User: What chemical problem does this site on the DUF503 domain-containing protein from Anaerolineales pose for a 74-residue minibinder?

Target: MADCHCSCSCFDPRFGSHPSSSPAANRITLLATLAIHLRIPLCASLKDKRGRIKPLISRLRREFNVSVAEMDLHDKWDEAVIVCAMVGNDHAFLQSALQNVAKWVESNWTDGDVWDTKIEMV

Starting binder: GEEEESEEAARRMFRKLLKVIVEMIEEGQDEEQIDEVFEKIIRWAGRNYPPGVEEVRALRREYREERRRRRRRG

Backbone model:
């Protein structure tokens, strides 16, 4: 269940998520985050903001293997910060995958504007 | 100056990491993966934002208690 965000290999036991992963203590999990700053023009209420942001969050969860959270911006309905997170064991892969998420949002989200994106490795 | 900006950047990153792990828990991500992410965040905080270390450890304890309760009732 934990890997159901991966759309291409979740149902095939021959790939990636095989239980052959070592129980050895030296496994290293990398965590990467992408913060996306959004502007939501003409947003007049919290309900309006949720109506614009919730579909984006749902699309991101469906289209990419990421966990998605919204930061609390208190008193700012015309802005949002979305944080996407991905775990893995390959720094370059995580960086590239999150860059693709950012590019997708910039190209495909039409309910506002992307002001800034920042990827950070943990 | 630079120390204040660096500390503020670390605090902001720490708050993002808290939101991330809470979201992973709410999504029902694999328990072993969640434990590994907790360890990563704790180590990151020890290096970059020490005031956050105990906060993450407390959240980890709450998560593990809730996990035990669900197993007993399930």
């Amino acid at each position: 269940m934990a890997d159901c965000h991966c759309s291409c290999s979740c149902f095939d036991p021959r790939f990636g998520s095989h239980p052959s992963s070592s129980p050895a203590a030296n496994r290293i999990t990398l965590l990467a985050t992408l913060a996306i700053h959004l502007r939501i023009p003409l947003c007049a209420s919290l309900k309006d903001k949720r109506g614009r942001i919730k579909p984006l969050i749902s699309r991101l969860r469906r289209e990419f293997n990421v966990s998605v959270a919204e930061m609390d911006l208190h008193d700012k309905w015309d802005e949002a910060v979305i944080v996407c997170a991905m775990v893995g064991n390959d720094h370059a892969f995580l960086q590239s995958a999150l860059q693709n998420v950012a590019k997708w949002v910039e190209s495909n989200w039409t309910d506002g504007d992307v002001w800034d994106t920042k990827i950070e490795m943990v | 100056g630079e120390e204040e900006e660096s500390e503020e950047a670390a605090r902001r990153m720490f708050r993002k990491l808290l939101k991330v792990i809470v979201e992973m828990i709410e999504e029902g991500q694999d328990e072993e993966q969640i434990d590994e992410v907790f360890e990563k965040i704790i180590r990151w905080a020890g290096r970059n934002y020490p005031p956050g270390v105990e906060e993450v450890r407390a959240l980890r304890r709450e998560y593990r208690e809730e996990r035990r309760r669900r197993r007993r009732r399930g």

Advisor: The binder's helices must cover nonpolar strand residues, including target Val83, Ala85 and Val87, while accommodating polar neighbours such as target Arg61 and Ser67. Every structure and binding outcome here is computed, not measured.

User: Which way does affinity move with tyrosine in place of the binder's Leu17 and arginine in place of its Gln29?

Advisor: Sharply downward, as predicted. Tyr17 still meets target Val122, and Arg29 adds hydrogen bonds to target Asn65 and the Val66 backbone. Binder Trp44 loses target Val122, however, which may outweigh them. The starting binder remains the working design.

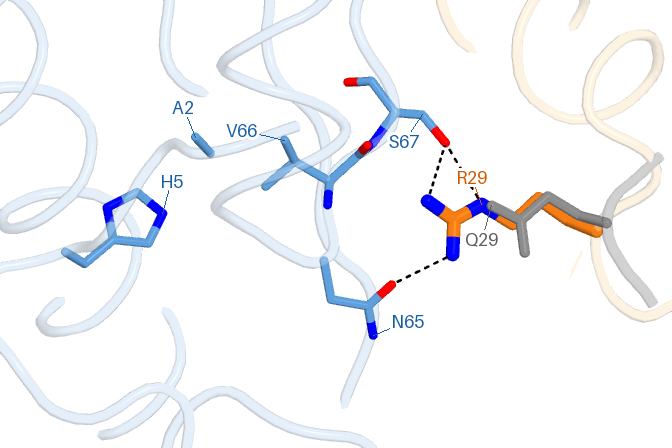
Arginine (orange) in place of Gln29 (gray), with target Asn65, Val66 and Ser67 (blue). Here and below, any dashes link polar atoms that lie close in one sampled model; the description keeps to bonds found in a majority of the models.

User: Does binding get worse or better with asparagine in place of Met24 and alanine in place of Gly28?

Advisor: Much worse, by prediction. Met24 only grazes target Ser67 and Val87, and loop residue Gly28 has no steady partner, yet the mutant cannot be placed reliably. Those sparse contacts don't explain it.

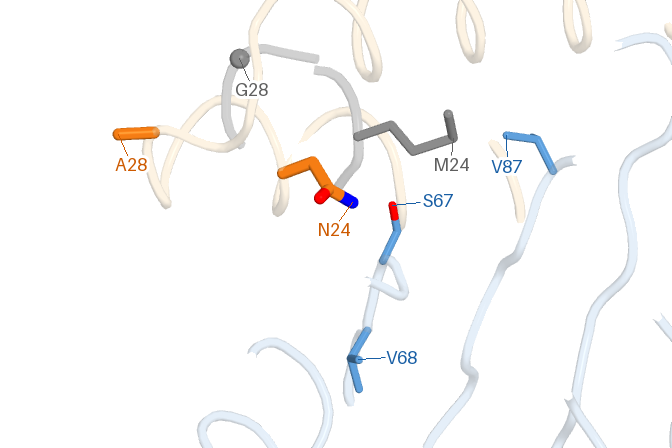
Asparagine in place of Met24 and alanine in place of Gly28, with target Ser67 and Val87.

User: Is binding lost with arginine in place of both Lys16 and Glu27?

Advisor: No, predicted binding is preserved. Arg16 still lies against target Met71 and Val83. Arg27 rests on target Arg61, trading a salt bridge for adjacent like charges, so that bridge seems dispensable. Neither mutation is kept.

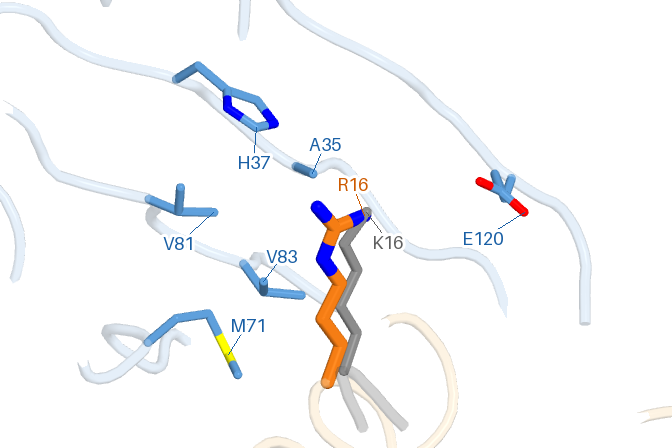
Arginine in place of Lys16, with target Met71 and Val83.

User: Rate leucine in place of Lys16, with tryptophan in place of both Glu23 and Asp30.

Advisor: Very harmful to modelled binding. The binder shifts, putting Leu16 on target Val83 and Ala85 and the previously unengaged position 30 on target Val87. Trp23 meets target Asn65, giving up the salt bridge to target Arg61. The added bulk may force a poorer fit.

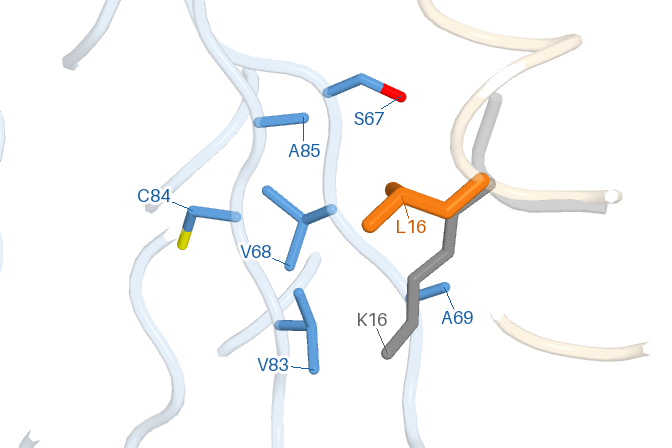
Leucine in place of Lys16, poses overlaid, with target Ser67, Val83 and Ala85.

User: With lysine in place of Arg15 and alanine in place of Lys16, does the mutant bind more tightly or more loosely than the working design?

Advisor: More tightly, the prediction says, and it becomes the working design. Position 15 loses a faint touch on target Met71, while Ala16 keeps target Val83 but leaves Ala35 and Met71. The binder resettles, bringing its Arg12 onto target Met71 and Leu73 and its Met13 onto that same methionine. The smaller alanine may permit this, though neither mutation is tested alone.

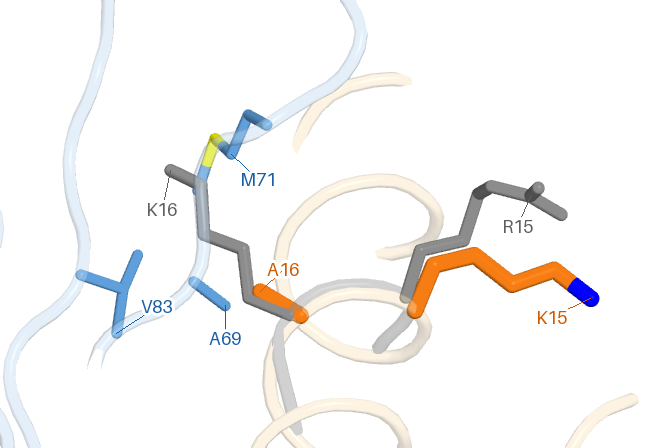
Alanine in place of Lys16 and lysine in place of Arg15, poses overlaid, with target Met71 and Val83.

User: Where does affinity go with leucine in place of Gln33, glutamate in place of Asp35 and valine in place of Glu36?

Advisor: Downward, as computed. Leu33 firms up a marginal contact with target Val87, and position 35 stays unengaged. Val36 touches target Thr29 but loses glutamate's hydrogen bonds to it, a possible cost that isn't isolated here.

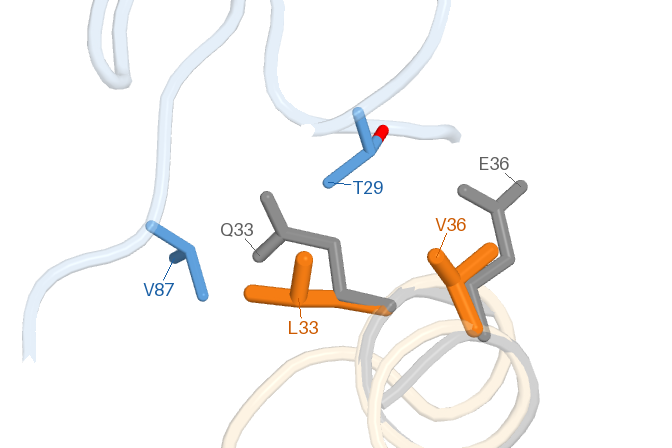
Valine in place of Glu36 and leucine in place of Gln33, poses overlaid, with target Thr29 and Val87.

User: Is binding worse or better with methionine in place of Arg12, phenylalanine in place of Leu17 and proline in place of Val37?

Advisor: It is expected to be far worse. No dependable pose emerges. Leu17 and Val37 only skim the target, but Arg12 covers target Met71 and Leu73 and hydrogen-bonds to the Asp72 backbone. Losing it could hurt, as could proline disrupting the second helix.

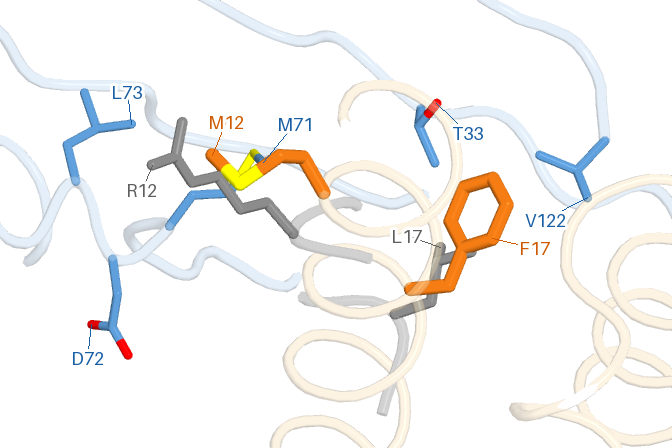
Methionine in place of Arg12 and phenylalanine in place of Leu17, with target Met71, Leu73 and Val122.

User: Is binding lost with glutamine in place of Ala16 and arginine in place of Glu27?

Advisor: Yes, predicted binding declines steeply. The mutant's placement is uncertain. In the working design Glu27 has no steady partner, whereas Ala16 sits on target Val83, so crowding by glutamine may contribute.

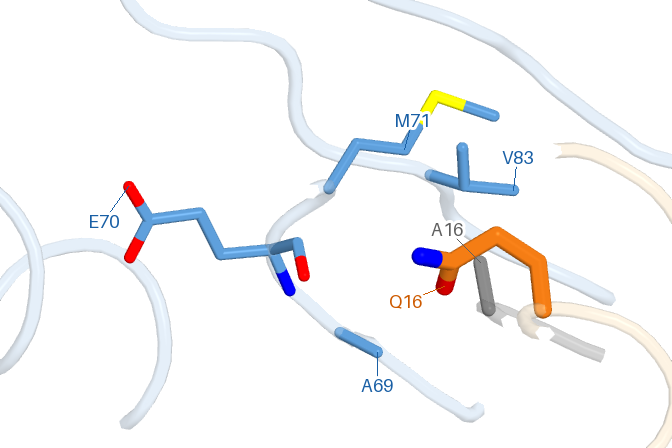
Glutamine in place of Ala16, with target Met71 and Val83.

User: Rate phenylalanine in place of Lys19, threonine in place of Glu23 and methionine in place of Ile41.

Advisor: Strongly harmful, by prediction. Phe19 loses lysine's hydrogen bond to the target's Glu70 backbone, and short, neutral Thr23 cannot form the salt bridge with target Arg61. Position 41 loses only a slight touch on target Leu31, so the polar losses probably matter more.

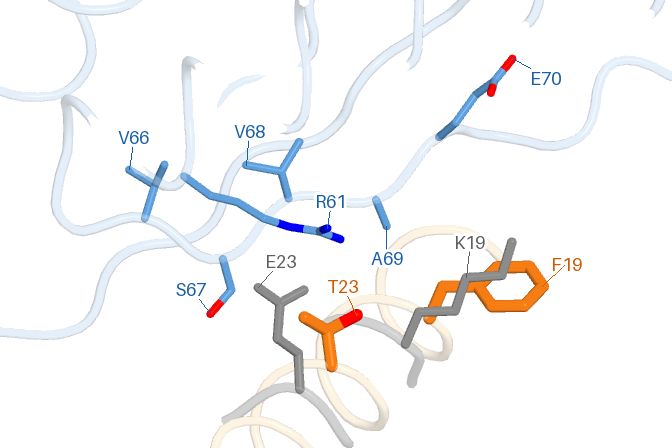
Threonine in place of Glu23 and phenylalanine in place of Lys19, with target Arg61 and Glu70.

User: Is binding tighter or looser with valine in place of Leu17 and asparagine in place of both Gln33 and Lys40?

Advisor: Much looser, as modelled. Both asparagines hydrogen-bond to target Thr29, but positions 17 and 40 lose their light contacts with target Val122. New hydrogen bonds may not repay the lost reach, since they also replace bonds to water.

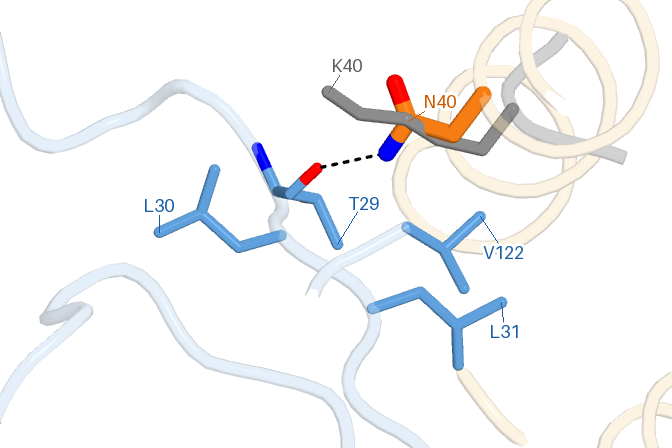
Asparagine in place of Lys40, with target Thr29, Leu31 and Val122.

User: Which way does affinity move with glutamine in place of Val20, threonine in place of Gln33 and isoleucine in place of Lys40?

Advisor: Far downward, in the prediction. The binder shifts, with Thr33 out of contact and Ile40 against target Thr29 and Leu31. Where Val20 rests on target Ala85, Gln20 hydrogen-bonds to target Ser67 but brings a polar amide near target Ala85 and Val87, plausibly a mismatch.

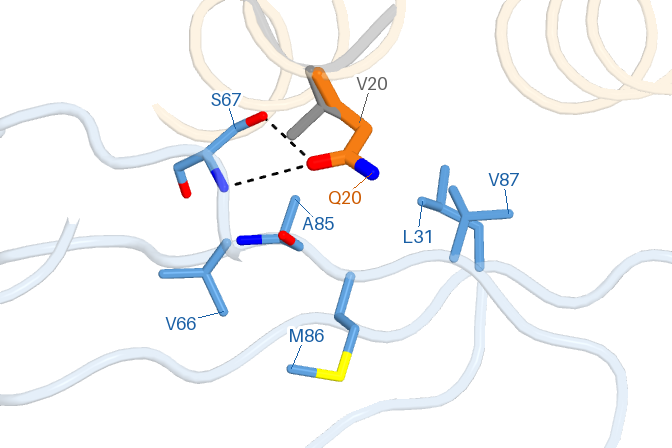
Glutamine in place of Val20, poses overlaid, with target Ser67, Ala85 and Val87.

User: Does binding get worse or better with isoleucine in place of Val20, arginine in place of Glu27 and valine in place of Glu36?

Advisor: Better, by prediction, and this mutant becomes the working design. Ile20 keeps target Ala85 and also reaches target Ser67, Ala69 and Val83. Arg27 gains a hydrogen bond to the target's Val66 backbone, while Val36 keeps only packing against target Thr29. Fuller nonpolar coverage by isoleucine is a plausible cause, but the three mutations share the credit.

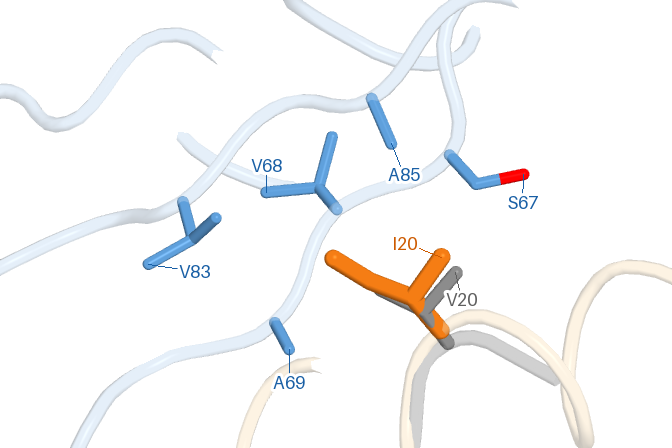
Isoleucine in place of Val20, with target Ser67, Ala69, Val83 and Ala85.

User: Is binding lost with glutamine in place of Met13 and glutamate in place of Gln29?

Advisor: Yes, computed binding declines. Gln13 keeps target Met71 but loses target Val83, and Glu29 gives up a faint contact with target Val87. Methionine probably suits its greasy neighbours better than an amide does.

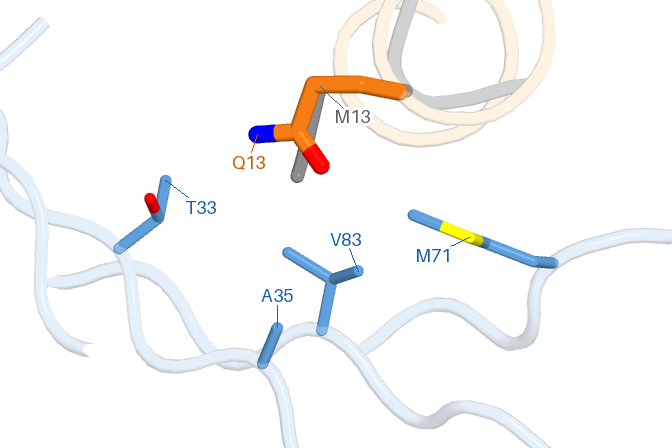
Glutamine in place of Met13, with target Met71 and Val83.

User: Rate histidine in place of both Ile20 and Met24.

Advisor: Severely harmful to predicted binding. Ile20 fits against the target's strands and Met24 against target Ser67, whereas the mutant finds no reliable position. Rigid, polar rings probably fit poorly here.

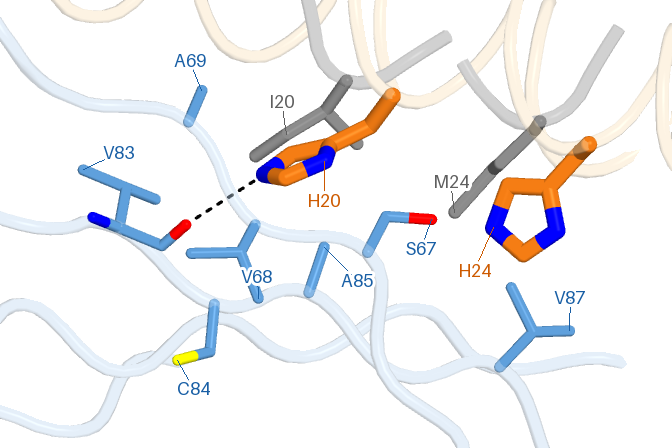
Histidine in place of Ile20 and Met24, with target Ser67, Val83 and Ala85.

User: Is binding tighter or looser with glutamine in place of Met13 and alanine in place of Lys40?

Advisor: Much looser, as computed. Gln13 loses target Val83 and only brushes target Met71. Lys40 lies along target Leu30, Leu31 and Val122, a patch alanine scarcely reaches. The drop exceeds that of the other Gln13 mutant, suggesting lysine's long hydrocarbon stem matters.

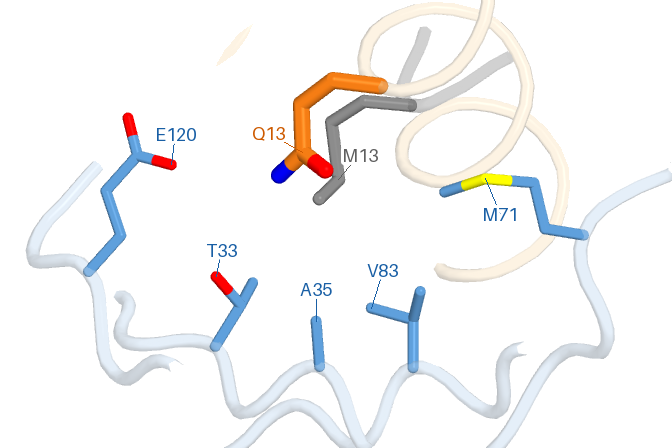
Glutamine in place of Met13, with target Thr33, Met71 and Glu120.

User: Where does affinity go with glutamine in place of Ala16, glutamate in place of Gln29 and lysine in place of Arg71?

Advisor: Downward, as predicted. Glu29 gains a hydrogen bond to target Ser67, and binder position 71 stays out of contact. Gln16 keeps target Val83 and adds target Met71, which binder Arg12 and Met13 lose as the pose shifts. Several starting contacts return, suggesting that a longer residue 16 undoes the earlier resettling.

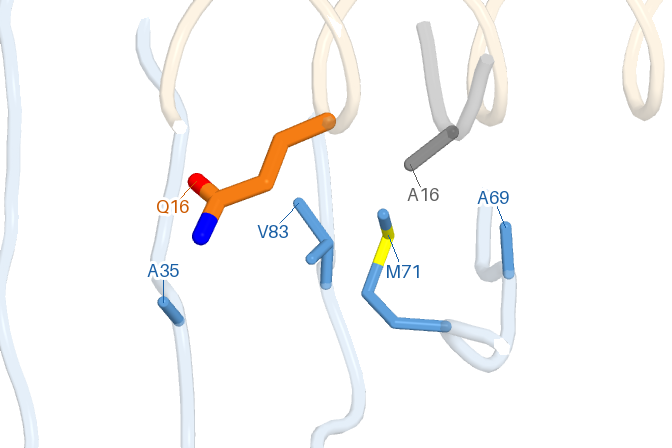
Glutamine in place of Ala16, with target Ala35, Met71 and Val83.

User: Which design is best overall?

Advisor: The one carrying Lys15, Ala16, Ile20, Arg27 and Val36. It has a confidently modelled interface and better predicted binding than the start.

Final binder: GEEEESEEAARRMFKALLKIIVEMIERGQDEEQIDVVFEKIIRWAGRNYPPGVEEVRALRREYREERRRRRRRG

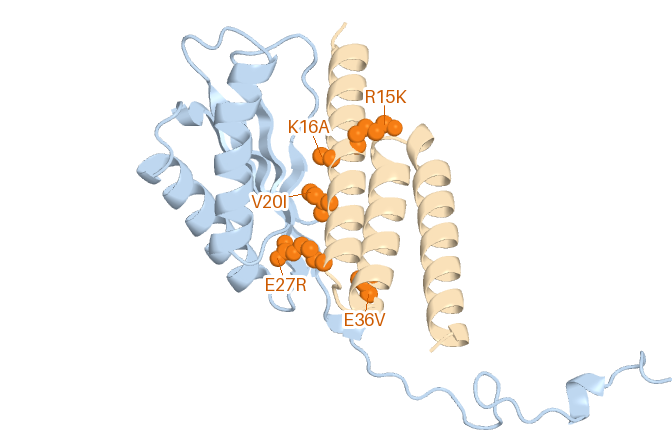
The final complex, target pale blue and binder pale orange, with side chains that differ from the start as orange spheres.

User: What does this target want from a binder?

Advisor: The predictions favor a first helix with small Ala16 and nonpolar Met13 and Ile20 over target Met71, Val83 and Ala85, flanked by Arg12 on target Leu73 and Met24 on target Ser67. Around these, they favor acidic Glu23 opposite target Arg61, and long hydrogen-bond donors, Lys19 and Arg27, reaching the target's backbone. On the second helix, long Lys40 and aromatic Trp44 cover target Val122.

Because the mutations come in groups, these individual preferences are inferences. The predictions lean against bulk at binder position 16, polar replacements at 13, 20 and 24, removing the acid at 23, shortening residue 40, and proline within the second helix.